The target is the RCK N-terminal domain of the glutathione-regulated potassium-efflux system protein KefB from Salmonella schwarzengrund.

Target sequence: KPQVIVVGFGRFGQVIARLLMANKMRITVLERDIGAVNLMRKYGYKVYYGDATQVELLRSAGAEAAESIVITCNEPEDTMKLVALCQQHFPHLHILARARGRVEAHELLQAGVTQFSRET

Starting minibinder: SPEARAILTVIKIVIIIIGYYAYEFAGNPRKYRRLKRLLRKAKALKKEPTLKSLREAERLLQEANEIADAPD

Structure prediction before any mutation:
Amino acid sequence: KPQVIVVGFGRFGQVIARLLMANKMRITVLERDIGAVNLMRKYGYKVYYGDATQVELLRSAGAEAAESIVITCNEPEDTMKLVALCQQHFPHLHILARARGRVEAHELLQAGVTQFSRET
Amino acid sequence: SPEARAILTVIKIVIIIIGYYAYEFAGNPRKYRRLKRLLRKAKALKKEPTLKSLREAERLLQEANEIADAPD
């Protein structure tokens, strides 16, 4: 069971996942690129291949038990969709996202981060 | 407590992300100094993993993201 789910295994996602494991955290990675998935498995990562915006993939990866999700999607639309899905289906998750621009950062604050900061 | 542990996990993730930004922008002195300051603040939050610390960690991450995305 993961403590942290990491979505995406680009340069940023790879560094984050490696550092989380070095800090003894249990992680699971979701990645859509099959070549990246094969490489990750060679390096011992627990990885699920597929579209992270599908709720059942998140559930299979352990989102119900996880504490946090780190979103490193390349496309802002995918990031916003994933935030909405997590808020709806896994409201306990702390959502941490990399902003890819000023507009996306503003949208994430309004939709995801603000809503989690009010869950006290 | 389980709540404090979860908050500490988030704080540690924030520290890792801001640390990555400081490393990535080590060649940009203005960004590096700002990110290093945020990193120092984030590390201090580990001492008291409270709801206030969680909110501050999220704010620090937001500021770090803005610095990372800003024009050079």

All structures and binding outcomes here are predicted by computation, not measured in a laboratory.

Can you tell whether I13M/I17K leaves predicted binding better or worse than at the start? Far worse. In the binder's first helix, I13 nestles against the target's V4, V70 and L96, and I17 meets target F12. The variant cannot be placed reliably on the target. A charged lysine probably suits this greasy surface poorly, though either swap could be responsible.

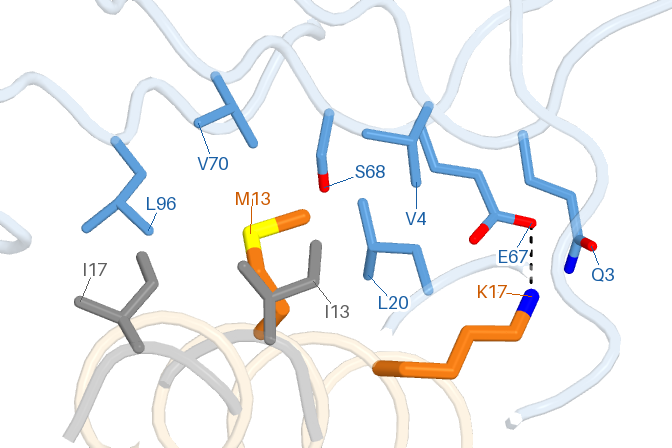
I13M/I17K near target V4, L20, V70 and L96, with old side chains in gray, new ones in orange and target residues in blue. In every panel, a dashed line is a polar contact in that particular model; the text follows the consensus of the predictions, so the two can differ.

Which way does I13S/L54S shift predicted affinity? Downward, and the binder's placement is uncertain. Binder L54, in the third helix, has no lasting target contact here. A small, polar serine at 13 likely leaves the target's V4, V70 and L96 poorly covered, but L54S may contribute too.

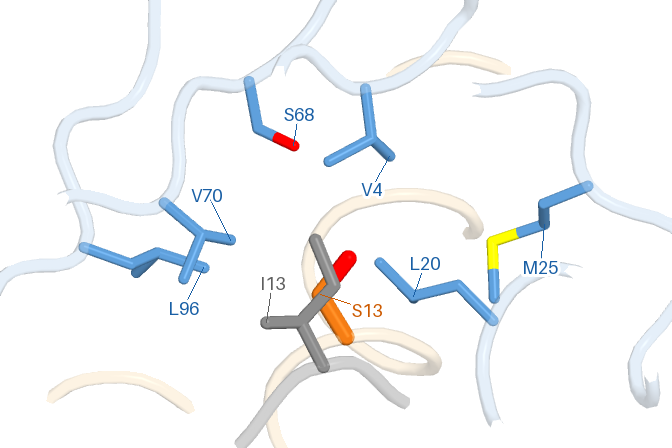
I13S beside target V4, V70 and L96.

Would I16W be a gain or a loss for modelled binding? A loss. The binder's I16 rests against target L19 and L20, and with tryptophan there, no dependable bound arrangement emerges. Both side chains are hydrophobic, so size or shape is the likely problem.

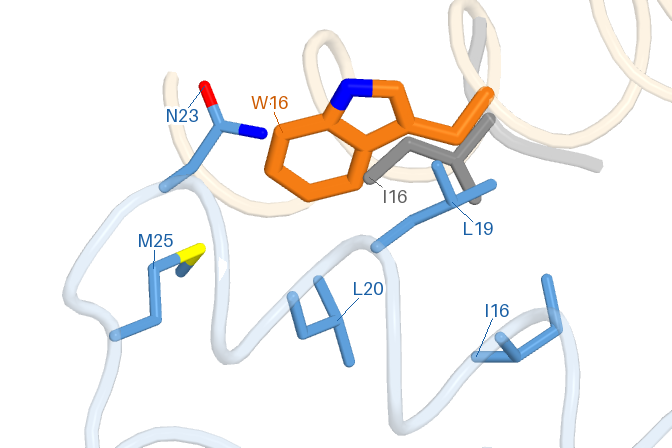
I16W on the binder, facing target L19, L20 and N23.

Does predicted binding survive I67V/D69I intact? Yes, and it improves, making this variant the running best. Both swaps lie in the third helix, where position 67 makes no steady contact either way. Position 69 moves from target R100 to E119 as the binder shifts. Binder A6 now meets target E67, I17 reaches target F116, and Y21 hydrogen-bonds to the backbone of target S117, while T9 leaves target M25. The gain may come from this broader reseating.

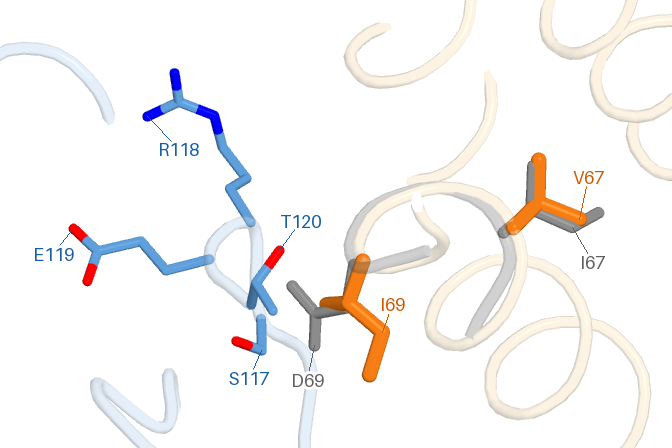
I67V/D69I near target S117 through T120, with the old binder laid onto the new pose.

Is I13W/L54V expected to make the binder bind better? No, far worse, with no trustworthy placement. Binder L54 only grazes target H94, whereas I13 fits against target V4, V70 and L96. Tryptophan plausibly overfills that spot, although the paired swap prevents a firm conclusion.

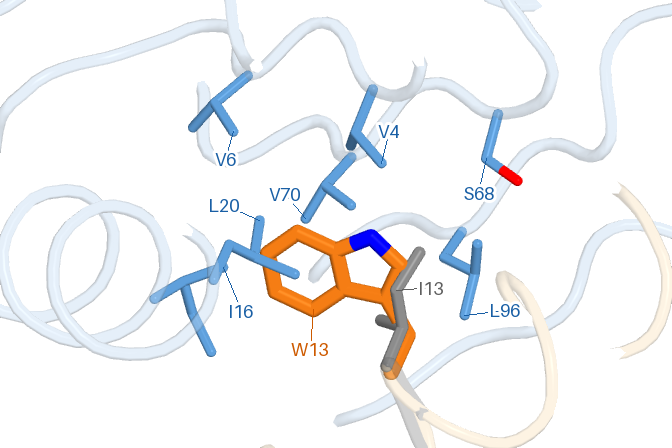
I13W laid onto the earlier design's pose, near target V4, V70 and L96.

Does A6L/E24D improve predicted binding, or is it a liability? It is a large liability. Leucine at binder position 6 keeps target E67 and adds H94, but position 24 loses its salt bridges to target R11 and R118, perhaps because aspartate is shorter. Binder Y21 also stops leaning on target S117 and R118, and binder N65 leaves target F116. Either swap could drive the decline.

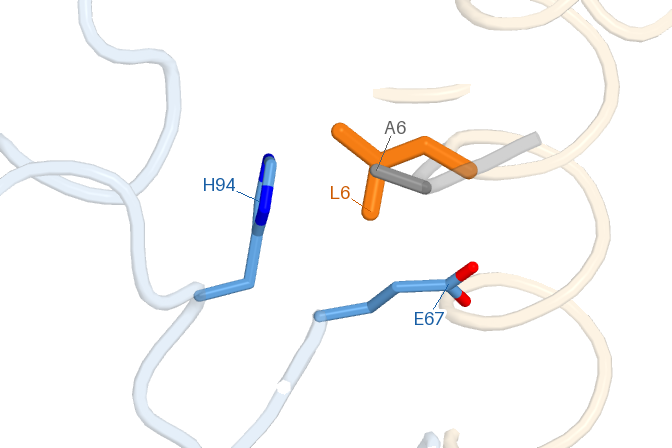
A6L beside target E67 and H94.

Does V10L/Y21V leave computed binding better or worse than the running best? Far worse, and where the variant sits is unclear. Binder V10 touches target H94, while Y21 lies along target S117 and R118 and hydrogen-bonds to the S117 backbone. Valine has neither tyrosine's reach nor its hydroxyl, and leucine may crowd position 10, so both are suspects.

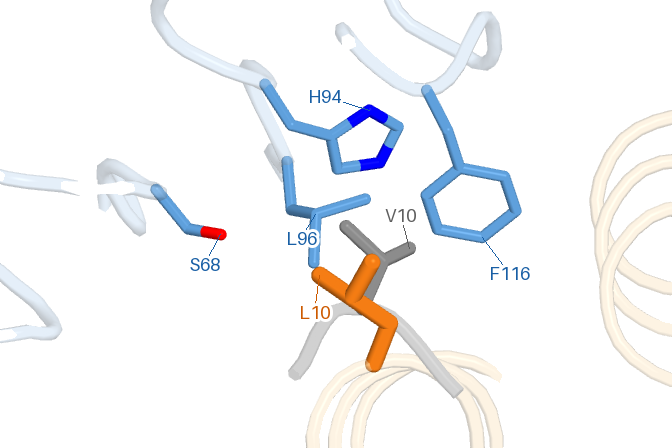
V10L near target S68, H94, L96 and F116.

In which direction does Y32R move affinity? Neither; it is predicted to stay about the same, and the swap is not kept. Position 32, in the binder's second helix, holds no steady contact with either side chain, which probably explains its tolerance.

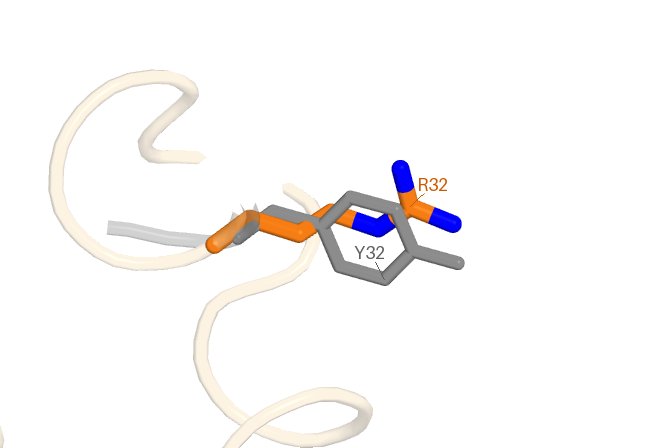
Y32R, with no target residue close enough to draw.

Is I16R a predicted gain or loss for binding? A large loss, leaving no reliable pose. Arginine brings a long, charged side chain to where isoleucine meets target L19 and L20. Together with I16W, this suggests that the site prefers something both compact and nonpolar.

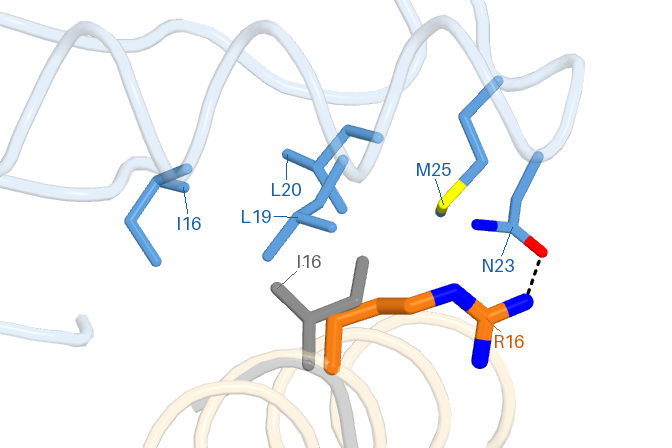
I16R on the binder, near target L19, L20 and M25.

Does modelled binding come through Y20E/Q62G intact? No, it weakens sharply. Binder Y20 lies against target F12, V15 and R118. Glutamate keeps only F12 of these, though it adds a salt bridge to target R11. Glycine at 62 gives up a hydrogen bond to target Q115 and may loosen the third helix. The binder shifts, and its Y21 loses target S117 and R118. The new charge pair apparently cannot repay these losses.

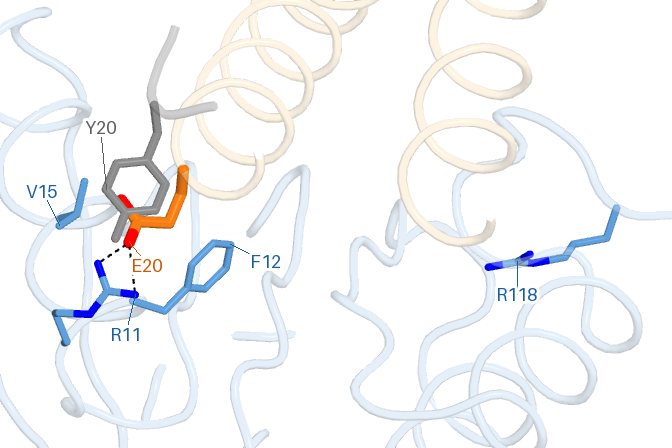
Y20E among target R11, F12, V15 and R118.

Does R5Y/Y20R make predicted binding stronger? No, much weaker, with no convincing placement. The swaps remove both binder R5's salt bridge to target E67 and the ring that covers target F12 and V15. Arginine at 20 might also be repelled by target R11 and R118, but this variant cannot separate those effects.

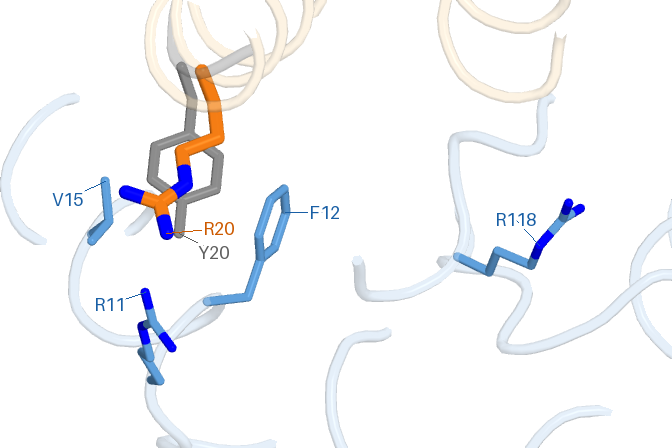
Y20R near target R11, F12, V15 and R118.

Is E58K expected to help binding or to hinder it? It helps, and joins the running best. In the binder's third helix, E58 hydrogen-bonds to target T114, while lysine only brushes that residue. The contacts do not explain the improvement.

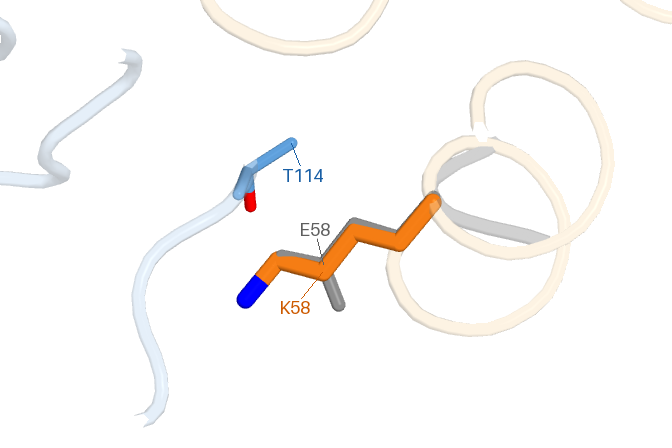
E58K beside target T114.

Can you tell whether E24A leaves predicted binding better or worse? Neither; it looks about equal, so the running best stands. Binder position 24 trades a salt bridge with target R11 for contact with target T120, suggesting that this charge pair is dispensable.

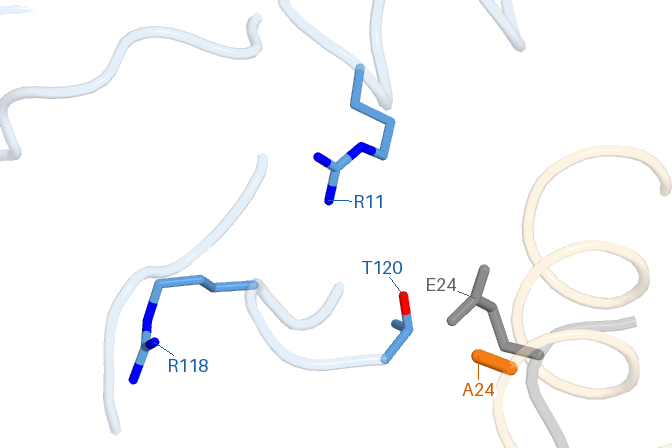
E24A near target R11, R118 and T120.

Which way does R5Y alone shift computed affinity? Downward. Tyrosine still rests against target E67 but cannot form arginine's salt bridge, so the positive charge seems useful here. The drop is smaller than with R5Y/Y20R, hinting that Y20R does harm of its own, although the running best has changed in between.

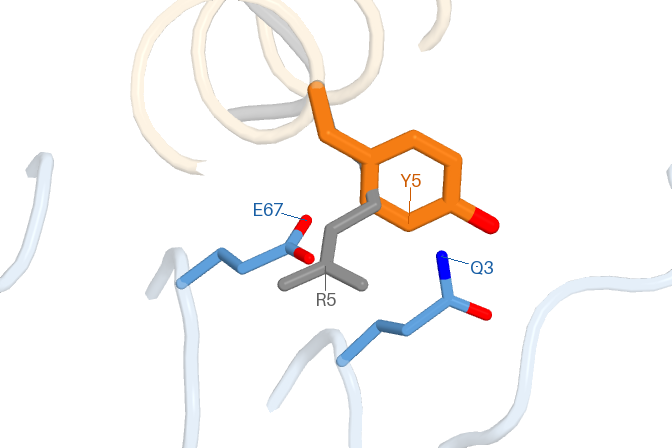
R5Y beside target Q3 and E67.

Would I69E be a gain or a loss for predicted binding? A loss. Binder position 69 leaves target E119 and only skims the target loop of A99, R100 and G101. As the binder shifts, its T9 and V10 gain target M25 and L96 respectively, but its I17 and L61 lose target F116, and Y21 loses its bond to target S117. Glutamate seems to give up one arrangement without anchoring another.

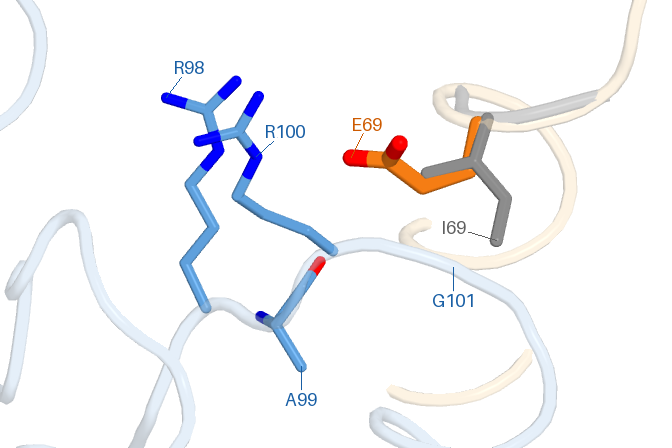
I69E near target R98 through G101, with the old binder laid onto the new pose.

Is binding expected to survive P2A/I69D intact? No, it weakens. Binder position 2 has no steady contact before or after. Aspartate at 69 loses target E119 without finding a new partner, and binder Y21's bond to target S117 disappears. Those losses may account for the result, though an effect of P2A cannot be excluded.

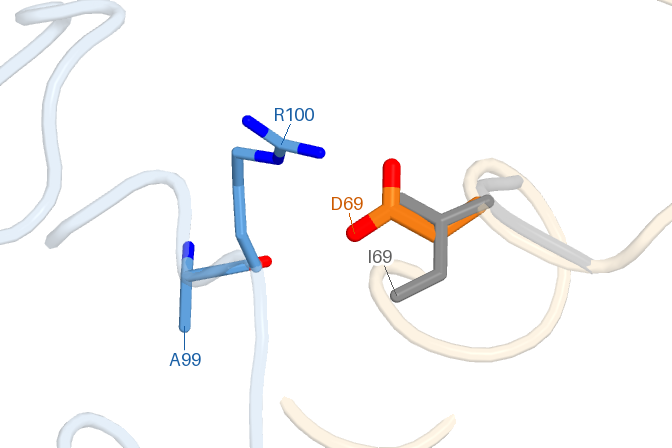
I69D near target A99 and R100, with the old binder laid onto the new pose.

Does E24A/I69D make the binder bind better? Yes, predicted binding goes up, and both swaps enter the running best. Binder position 24 gives up target R11 and lightly touches target V103 and A105. The binder shifts, and its D69 settles against target A99 and R100, hydrogen-bonding to the backbone of R100 and G101. A short carboxylate is well suited to accepting bonds from a loop's backbone amides.

Binder V10, Y20 and Y21 gain target L96, V103 and F12 respectively, while the I17 and L61 contacts with target F116 and the Y21 bond to target S117 go. Since E24A alone is neutral and I69D loses when paired with P2A, the swaps appear to cooperate. Perhaps releasing the salt bridge lets aspartate reach the loop.

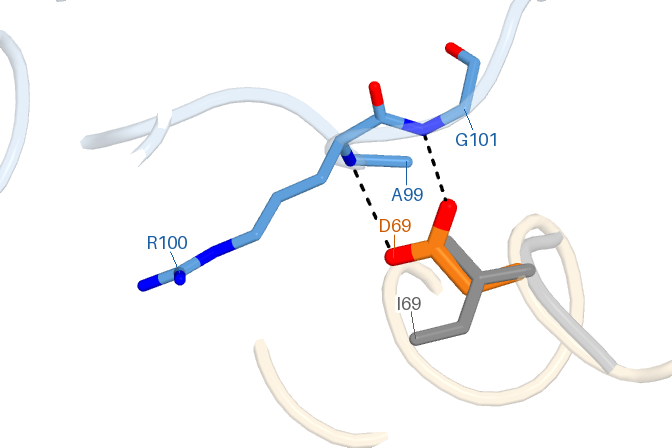
I69D near target A99, R100 and G101, with the old binder laid onto the new pose.

Does Y23F/L54K improve modelled binding, or is it a liability? It is a liability. Binder position 23 loses faint contacts with target A105, G112 and F116, while lysine at 54 stays against target H94 and adds a hydrogen bond to it. The binder slides back toward target F116 and S117, undoing the contacts its V10, Y20 and Y21 have just gained. That shift may be the cost, but it cannot be assigned to either swap.

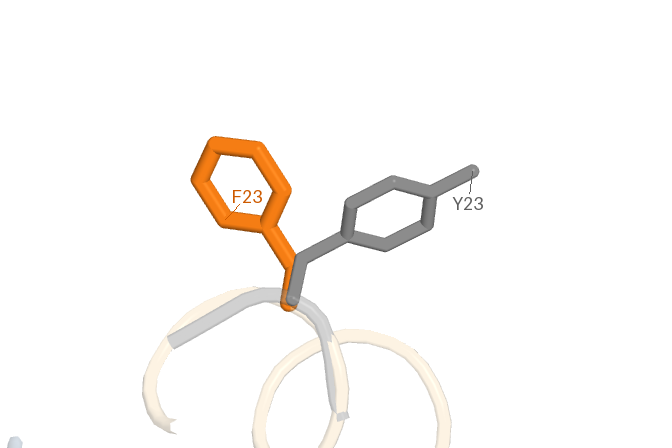
Y23F, with the old binder laid onto the new pose and no target residue close enough to draw.

The best design overall carries E24A/E58K/I67V, with position 69 back at its original aspartate. It is predicted to bind far better than the start, and its interface is modelled with confidence.

Final sequence: SPEARAILTVIKIVIIIIGYYAYAFAGNPRKYRRLKRLLRKAKALKKEPTLKSLREAKRLLQEANEVADAPD

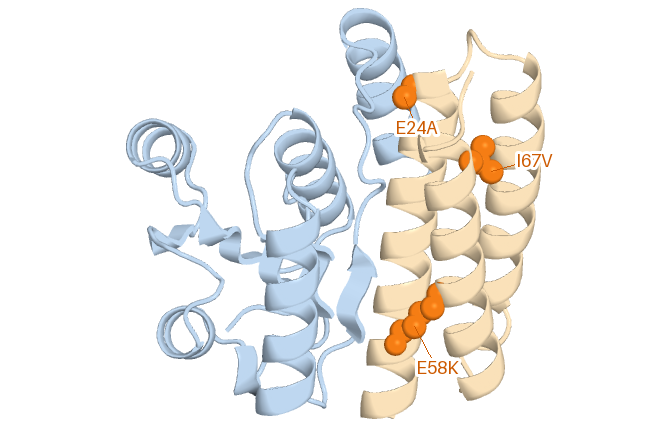
The whole final complex, with the target in pale blue, the binder in pale orange and the side chains that differ from the start as orange spheres.

The predictions favor a binder whose first helix lays fitted hydrophobic side chains along the target: V10 against target H94 and L96, I13 against target V4, V70 and L96, I16 against target L19 and L20, and I17 against target F12. Binder aromatics Y20, Y21 and F25 extend this surface over the patch formed by target F12, V15 and V103. Near target E67, hydrogen-bond donors seem welcome. Binder T9 supplies one, and arginine fares better than tyrosine at 5, although its salt bridge is not among the final contacts.

On the third helix, the favored design sets L54 and K58 against target H94 and L61 against target L96, while the short, polar N65 and D69 bond to the target backbone between A97 and G101. Aspartate at 69 is favored in combination with alanine at 24.

The predictions argue against bulk or charge at binder position 16 and, less directly because those swaps come in pairs, against resizing 13, charging 17 or removing the rings at 20 and 21. They also discourage adding a salt bridge or hydrogen bond at the expense of the wider fit.